Designing a minibinder against a Paracoccaceae host attachment protein

The target is a host attachment protein from the Paracoccaceae, possibly a single domain of it.

Target sequence: MVREGMKTRRNMILVAAERDLRLLVADGSDEPIKELRHVRAADLDRAASDGLRLGRFPKLIADFVESEWRKGGYDRLTLVAGAQMLRDMRQELPDRLRDRIAAVLDREMIDRPLRDIAGQLRAVHAI

The binder is a helical protein of 67 residues.

Starting binder sequence: PTYEEKRQAVYQALLEQKGGDERLAEALVMLIEIEVDKMESADEVRRFLRERGFTEAVIEAVLELWQ

Predicted structure:
Amino acid sequence: MVREGMKTRRNMILVAAERDLRLLVADGSDEPIKELRHVRAADLDRAASDGLRLGRFPKLIADFVESEWRKGGYDRLTLVAGAQMLRDMRQELPDRLRDRIAAVLDREMIDRPLRDIAGQLRAVHAI
Amino acid sequence: PTYEEKRQAVYQALLEQKGGDERLAEALVMLIEIEVDKMESADEVRRFLRERGFTEAVIEAVLELWQ
Repeated sequence: MVREGMKTRRNMILVAAERDLRLLVADGSDEPIKELRHVRAADLDRAASDGLRLGRFPKLIADFVESEWRKGGYDRLTLVAGAQMLRDMRQELPDRLRDRIAAVLDREMIDRPLRDIAGQLRAVHAI
Repeated sequence: PTYEEKRQAVYQALLEQKGGDERLAEALVMLIEIEVDKMESADEVRRFLRERGFTEAVIEAVLELWQ
């Protein structure tokens, strides 16, 4: 019922690198994609100094995706990362989220502006 | 309150504890969310946060988000 007002078909787009991640969303608005969260290596290092242990990064990413997915409104997952990170993330994701992967872009794009990421995703028909 | 409103309250409590450091507060919200999602009781959440030196304001905001 809550989602009936919008009929949201949000694409969760995760851009990851060795210790950085960006959460993007495509939701059919005028902007092709929006950035909701960006967590950087330096910020994670400082948070770890406060006693919060970082697990292996692919597992942390999988847990993050599961937590964000639970917030609702997403019907598919797109992954953007280098080949090794893609393999590691896919191994850590639970089956129900792995089944929601609609697109994969094997490219290091963590430092690219949203416009460039959107262009690449459009080129492979992920958005 | 929505989940995002509760999350914002956690962020604000962390921001106050961490002297206005926005990037650190956001990273901490993310990590706390991930860890407390694995927990099964309020006592477990409370203990986890107290052991790590978070303020009672943070703990209370996280419990509102968690339940």

The site spans helices, strands and loops of the target. Its hydrophobic residues include Val39, Leu44, Leu52, Leu54, Leu60 and Phe64, and around them lie charged ones such as Arg37, Arg46, Asp50, Glu68 and Lys71. The binder meets it mainly with helix 2.

All structures and binding effects described here are predicted by computer, not measured in a laboratory. Each design adds mutations to the baseline, the best binder so far, and is compared with it.

1. M30F/E33Q, in helix 2, gives a far better predicted binder. Met30 rests on the target's Val39 and Phe64, and the larger Phe30 also reaches Leu44 and Leu60. Glu33 forms a salt bridge with the target's Lys71 but sits near the like-charged Glu68, whereas neutral Gln33 hydrogen-bonds to Ser67 and Glu68. The binder's Tyr3 gains a hydrogen bond to Glu68 too. Fuller hydrophobic packing and relief of repulsion may both contribute. This design becomes the baseline.

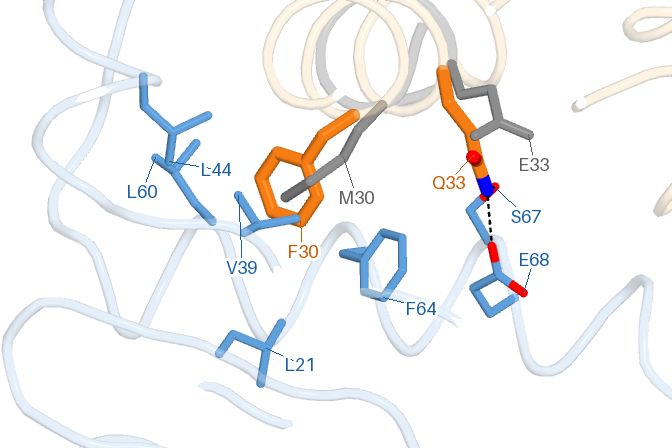
M30F/E33Q, with old side chains in gray, new ones in orange, and target residues including Val39, Leu44, Phe64 and Glu68 in blue. Here and below, any dashes link polar atoms that lie close in one sampled model; the text follows the consensus of the predictions, so the two can differ.

2. R23G, near the start of helix 2, is expected to enhance affinity. Arg23 pairs with the target's Asp43 but also presses against the positively charged Arg40. Gly23 only grazes Asp43 and Arg46, while the binder's Leu31 and Ile34 gain contact with the target's Leu60. Removing a bulky, partly repelled side chain probably lets the helix settle, which appears to outweigh the lost salt bridge. The mutation is kept.

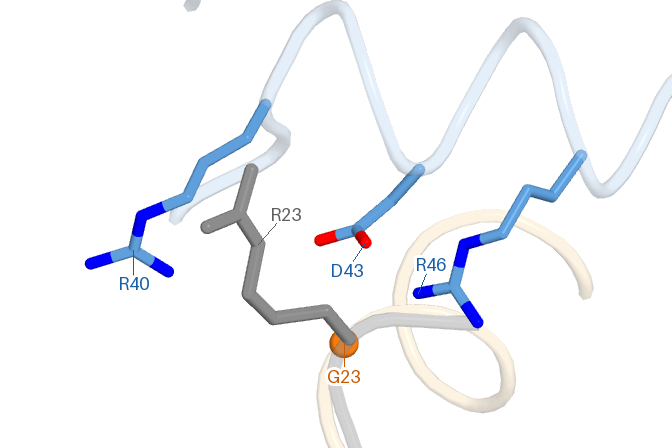
R23G beside the target's Arg40, Asp43 and Arg46.

3. V29A/E35A/L65Y comes out ahead in the prediction. Positions 29 and 35 in helix 2 have little or no contact with the target, before or after. In helix 4, Leu65 only brushes the target's Lys71, whereas Tyr65 packs against it and forms a hydrogen bond involving the backbone. The binder's Glu4 also switches its salt bridge from the target's Arg37 to Arg10. Tyr65 offers the most visible explanation, though it is not tested alone. All three mutations join the baseline.

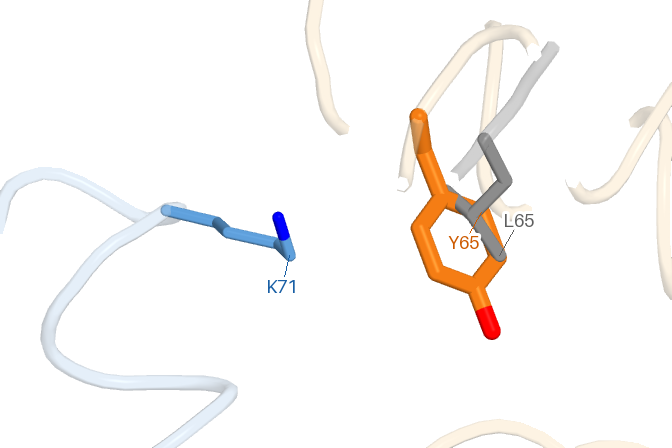
L65Y beside the target's Lys71.

4. E26Y/L31V/D37L, all in helix 2, is predicted to be strongly deleterious. Leu31 nestles among the target's Leu44, Leu52, Leu54 and Leu60, but the shorter Val31 keeps only Leu52 and Leu54. Tyr26 loses the close packing of Glu26 on the target's Arg37 and His38. Leu37 lies against the target's Asp63 and Ser67, without the hydrogen bond to Ser67 or salt bridge to Arg70 that Asp37 makes. An underfilled leucine cluster is one plausible cause. The baseline stands.

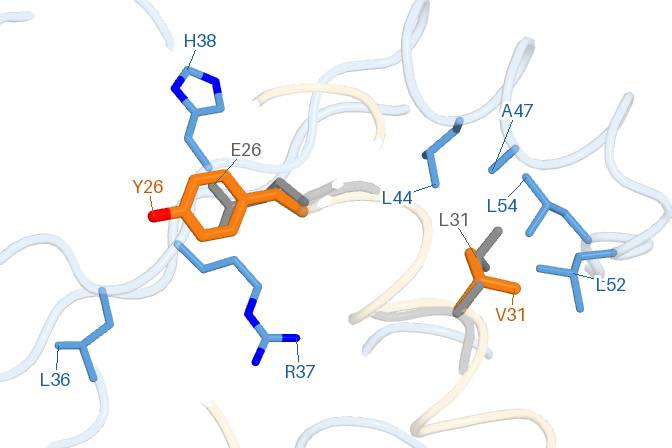
L31V and E26Y with the target's Arg37, His38, Leu44, Leu52 and Leu54.

5. L31N/R52K yields a poorer predicted binder. Of the target's leucine cluster, Asn31 retains only Leu52, and a polar amide is generally costly to bury in such surroundings. In helix 3, Arg52 skims the target's loop around Gly51, while Lys52 hydrogen-bonds to the Gly51 backbone. That gain apparently cannot offset the lost packing, and neither mutation is kept.

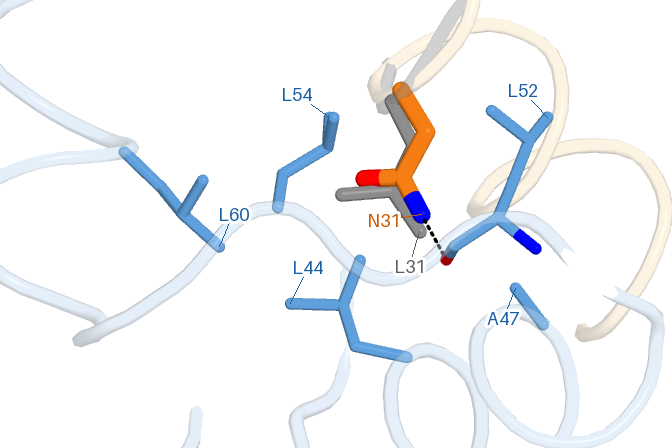
L31N among the target's Leu44, Ala47, Leu52, Leu54 and Leu60.

6. R7E/Q33F falls far behind in the prediction. In helix 1, Glu7 replaces the repulsion between Arg7 and the target's Arg37 with salt bridges to Arg37 and Lys71, but brings a negative charge near Glu68. Phe33 makes only glancing contact and cannot supply the hydrogen bonds that Gln33 makes to the target's Arg37, Ser67 and Glu68 in the baseline. The binder's Tyr3 also loses its hold on Glu68. This polar network may matter more than the added salt bridges. The design is dropped.

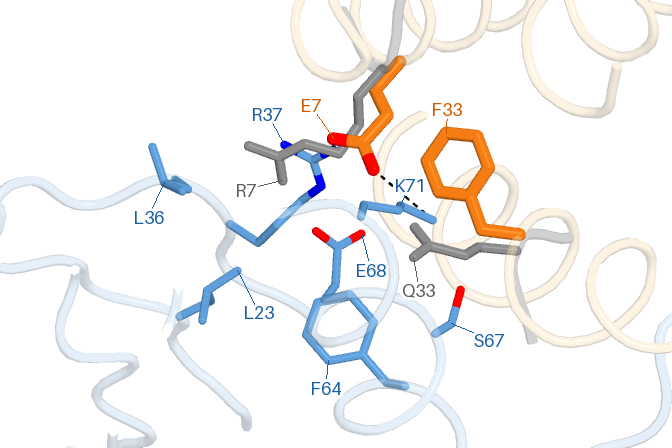
R7E and Q33F near the target's Arg37, Ser67, Glu68 and Lys71.

7. K18I, in helix 1, makes the binder much less likely to bind, by the model. Lys18 forms a salt bridge with the target's Asp50, which isoleucine cannot do. The variant has no reliably predicted placement on the target, so its contacts are unknown. As the only mutation, it shows that this position matters to the prediction, probably in part through the charge pair. Lys18 stays.

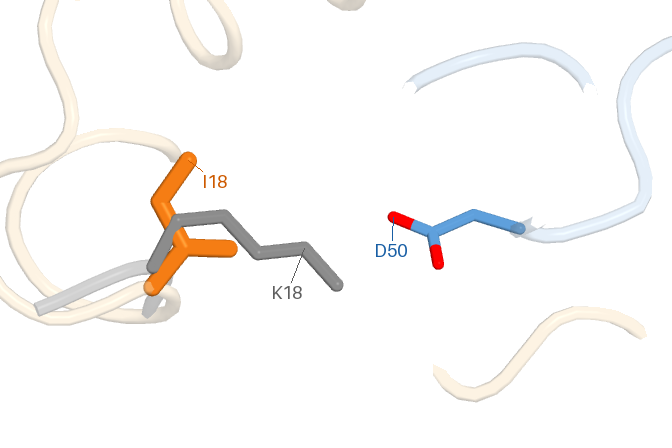
K18I near the target's Asp50, with the variant laid onto the earlier design's pose.

8. With E26H/F30I/Q33H, affinity is expected to be greatly reduced. Ile30 keeps the target's Val39 and Phe64 but lacks the reach of Phe30, which in the baseline also meets Leu21 and Leu44. His33 lies against the target's Ser67 and Glu68 without the glutamine's hydrogen bonds, and His26 merely brushes His38. The binder's Tyr3 again loses Glu68. Both packing and polar contacts suffer, so no single mutation can be blamed. The baseline is unchanged.

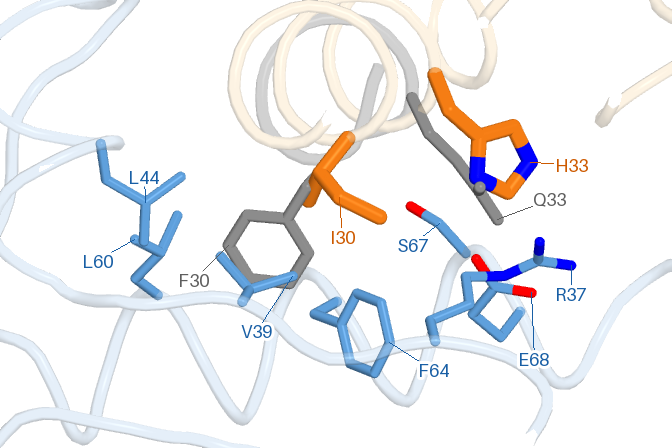
F30I and Q33H against the target's Val39, Leu44, Phe64, Ser67 and Glu68.

9. I32V, in helix 2, is predicted to be neutral. Either side chain only grazes the target's Leu52, and the binder's neighboring Leu31 trades contact with Leu60 for Ala47. Position 32 seems too peripheral for one methyl group to matter. The baseline keeps Ile32.

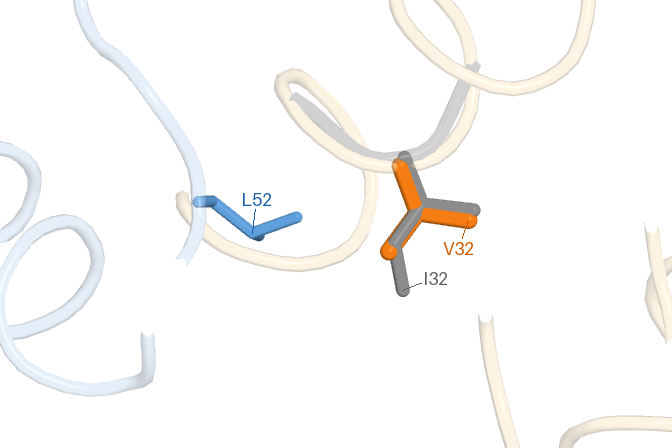
I32V beside the target's Leu52.

10. L28T/A29G/Q33L, along helix 2, is a much poorer predicted binder. Leu28 rests on the target's Ala47, which the smaller Thr28 hardly reaches. Leu33 forfeits the hydrogen bonds of Gln33 and only skims the target's Arg37. Gly29 is as lightly engaged as Ala29, but glycine in mid-helix, like threonine, tends to weaken helical structure. Lost contacts and a less stable helix could both be at work. None of these is carried forward.

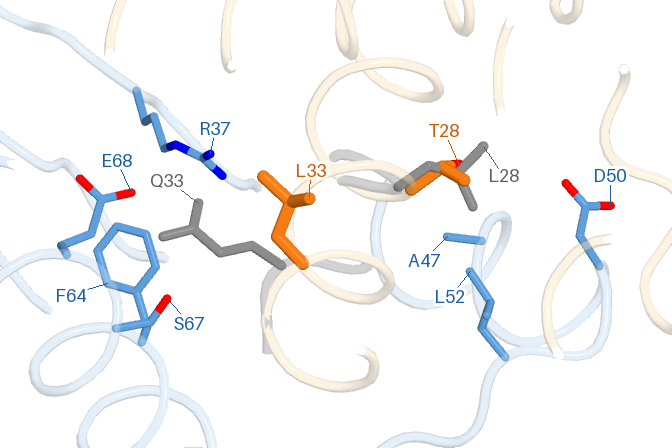
Q33L and L28T with the target's Arg37, Ala47, Ser67 and Glu68.

11. For D21P/A27Q/D37N, the prediction is strongly unfavorable. In the baseline, Asp21 in the loop before helix 2 pairs with the target's Arg46, Ala27 fits against Asp43 and Leu44, and Asp37 pairs with Arg70. The mutations remove both negative charges, constrain the loop and put a long side chain where a methyl group sits. Crowding at position 27 is plausible, but the model cannot place this binder with confidence, so the cause stays uncertain. The design is set aside.

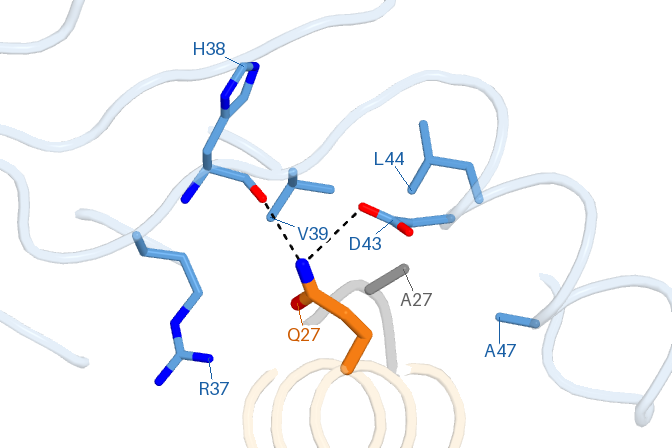
A27Q near the target's Val39, Asp43 and Leu44.

12. E26Q comes out about level in the prediction. Glu26 packs on the target's Arg37 and His38, while Gln26 touches them and Val39 only lightly. The binder's Arg7 gains a hydrogen bond to the backbone of the target's Leu36. The negative charge at position 26 appears dispensable, so its removal is unlikely to explain designs 4 and 8. Glu26 remains.

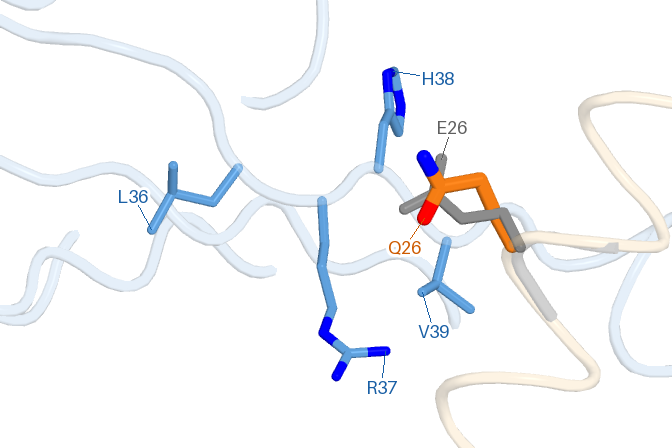
E26Q beside the target's Leu36, Arg37, His38 and Val39.

13. R7P/R52A is expected to reduce affinity. Pro7 sheds the repulsion with the target's Arg37 but also most of the packing against it, and proline is likely to distort helix 1. Further along that helix, Lys18 loses its salt bridge to the target's Asp50. Ala52 gives up only the faint contacts of Arg52. A disturbed first helix is a reasonable explanation, though the mutations are not separated. The baseline holds.

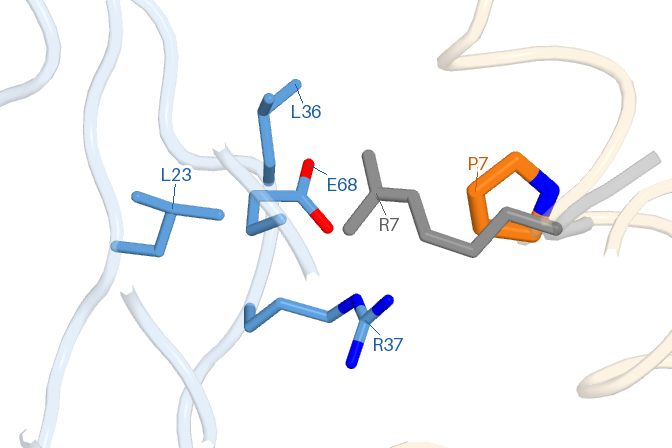
R7P near the target's Leu23, Leu36, Arg37 and Glu68.

14. E4Y/Q33F/V36I is far less likely to bind, according to the model. In helix 1, Tyr4 exchanges the salt bridge of Glu4 with the target's Arg10 for hydrogen bonds to Arg10 and Asp27 and packing on Arg10, Val25 and Leu36. Position 36 of the binder stays clear of the target. Phe33 once more lacks the glutamine's hydrogen bonds, a loss shared with design 6 and therefore a likely contributor. Despite its new contacts, the design is not kept.

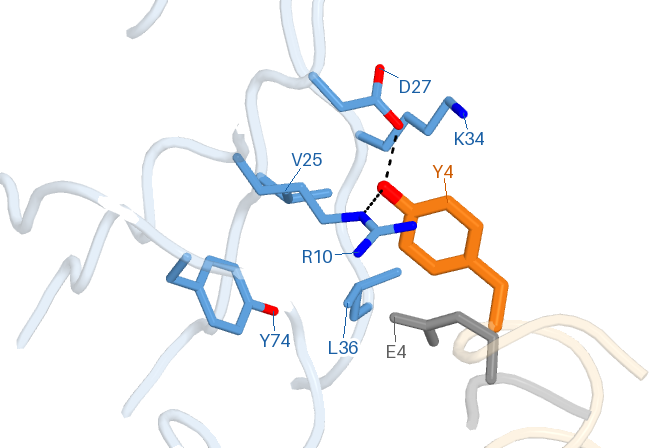
E4Y among the target's Arg10, Val25, Asp27 and Leu36.

15. D37S leaves predicted affinity essentially unchanged. Ser37 only brushes the target's Ser67, giving up both the hydrogen bond to it and the salt bridge to Arg70. These interactions seem to add little, perhaps because water competes for them. Their loss alone therefore probably does not explain designs 4 and 11. The baseline retains Asp37.

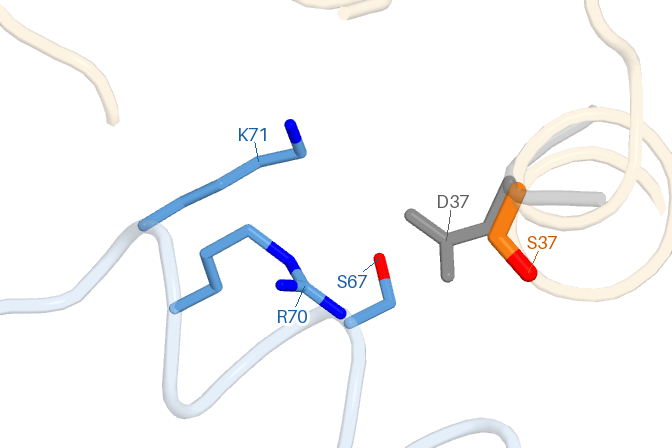
D37S near the target's Ser67, Arg70 and Lys71.

16. D21Y/G23A/A27I is predicted to be highly deleterious. The binder shifts on the target: Ile27 packs on Val39 and Phe64, whereas Ala27 sits on Asp43 and Leu44. Tyr21 replaces the salt bridge to the target's Arg46 with packing and a hydrogen bond to Asp50, and Ala23 makes only light contact. The binder's Tyr3 loses Glu68 and Gly72. Added bulk probably pushes helix 2 out of place, consistent with design 11, although both also change position 21. The baseline stays.

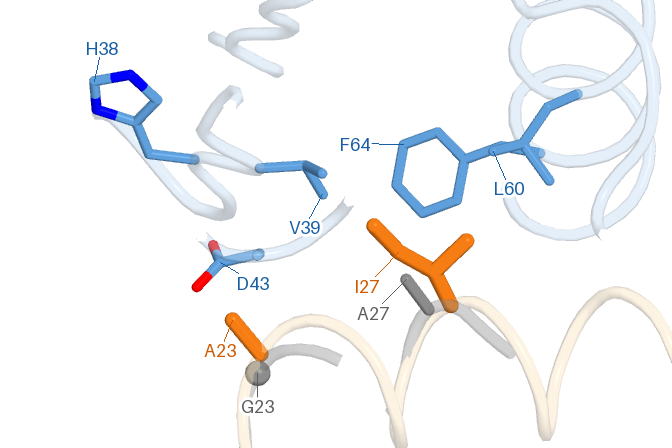
A27I and G23A near the target's His38, Val39, Asp43 and Phe64, with the old binder laid onto the new pose.

The best binder overall is design 3, which carries R23G/V29A/M30F/E33Q/E35A/L65Y. It is a far better predicted binder than the starting sequence, and its interface is modelled with confidence.

Final binder sequence: PTYEEKRQAVYQALLEQKGGDEGLAEALAFLIQIAVDKMESADEVRRFLRERGFTEAVIEAVLEYWQ

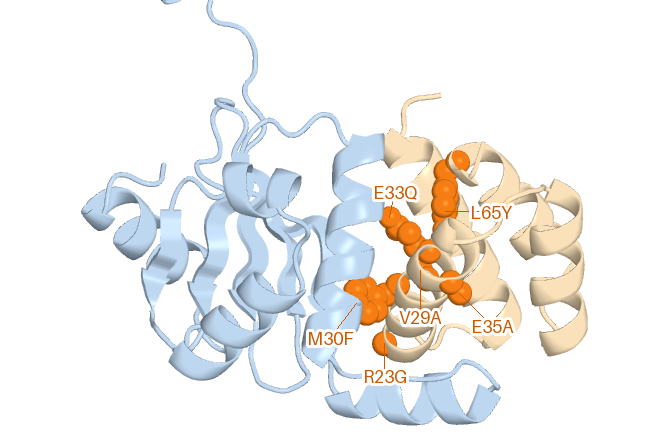
The whole final complex, with the target in pale blue, the binder in pale orange and side chains that differ from the start as orange spheres.

For this target, the predictions favor a hydrophobic face on the binder's helix 2. Phe30 covers the target's Leu21, Val39, Leu44 and Phe64, Leu31 fills the leucine cluster, and Ile34 adds packing on Leu60 and Phe64. Small residues at binder positions 23 and 27 appear to let that helix lie close.

Around this core, the predictions favor Lys18 opposite the target's Asp50 and a neutral hydrogen-bonding glutamine at position 33, facing Arg37, Ser67 and Glu68. The best design also places Asp21 against the target's Arg46, Tyr3 against Glu68 and Tyr65 against Lys71. Binder positions 26, 32 and 37 tolerate the modest single mutations tried.

The predictions argue against replacing Lys18 with a hydrophobic residue or placing arginine at position 23, beside the target's Arg40. They also disfavor smaller or polar side chains in the core, bulk at position 27, hydrophobic or aromatic residues at position 33, and helix breakers in mid-helix, though these lessons rest on combined mutations and are less certain.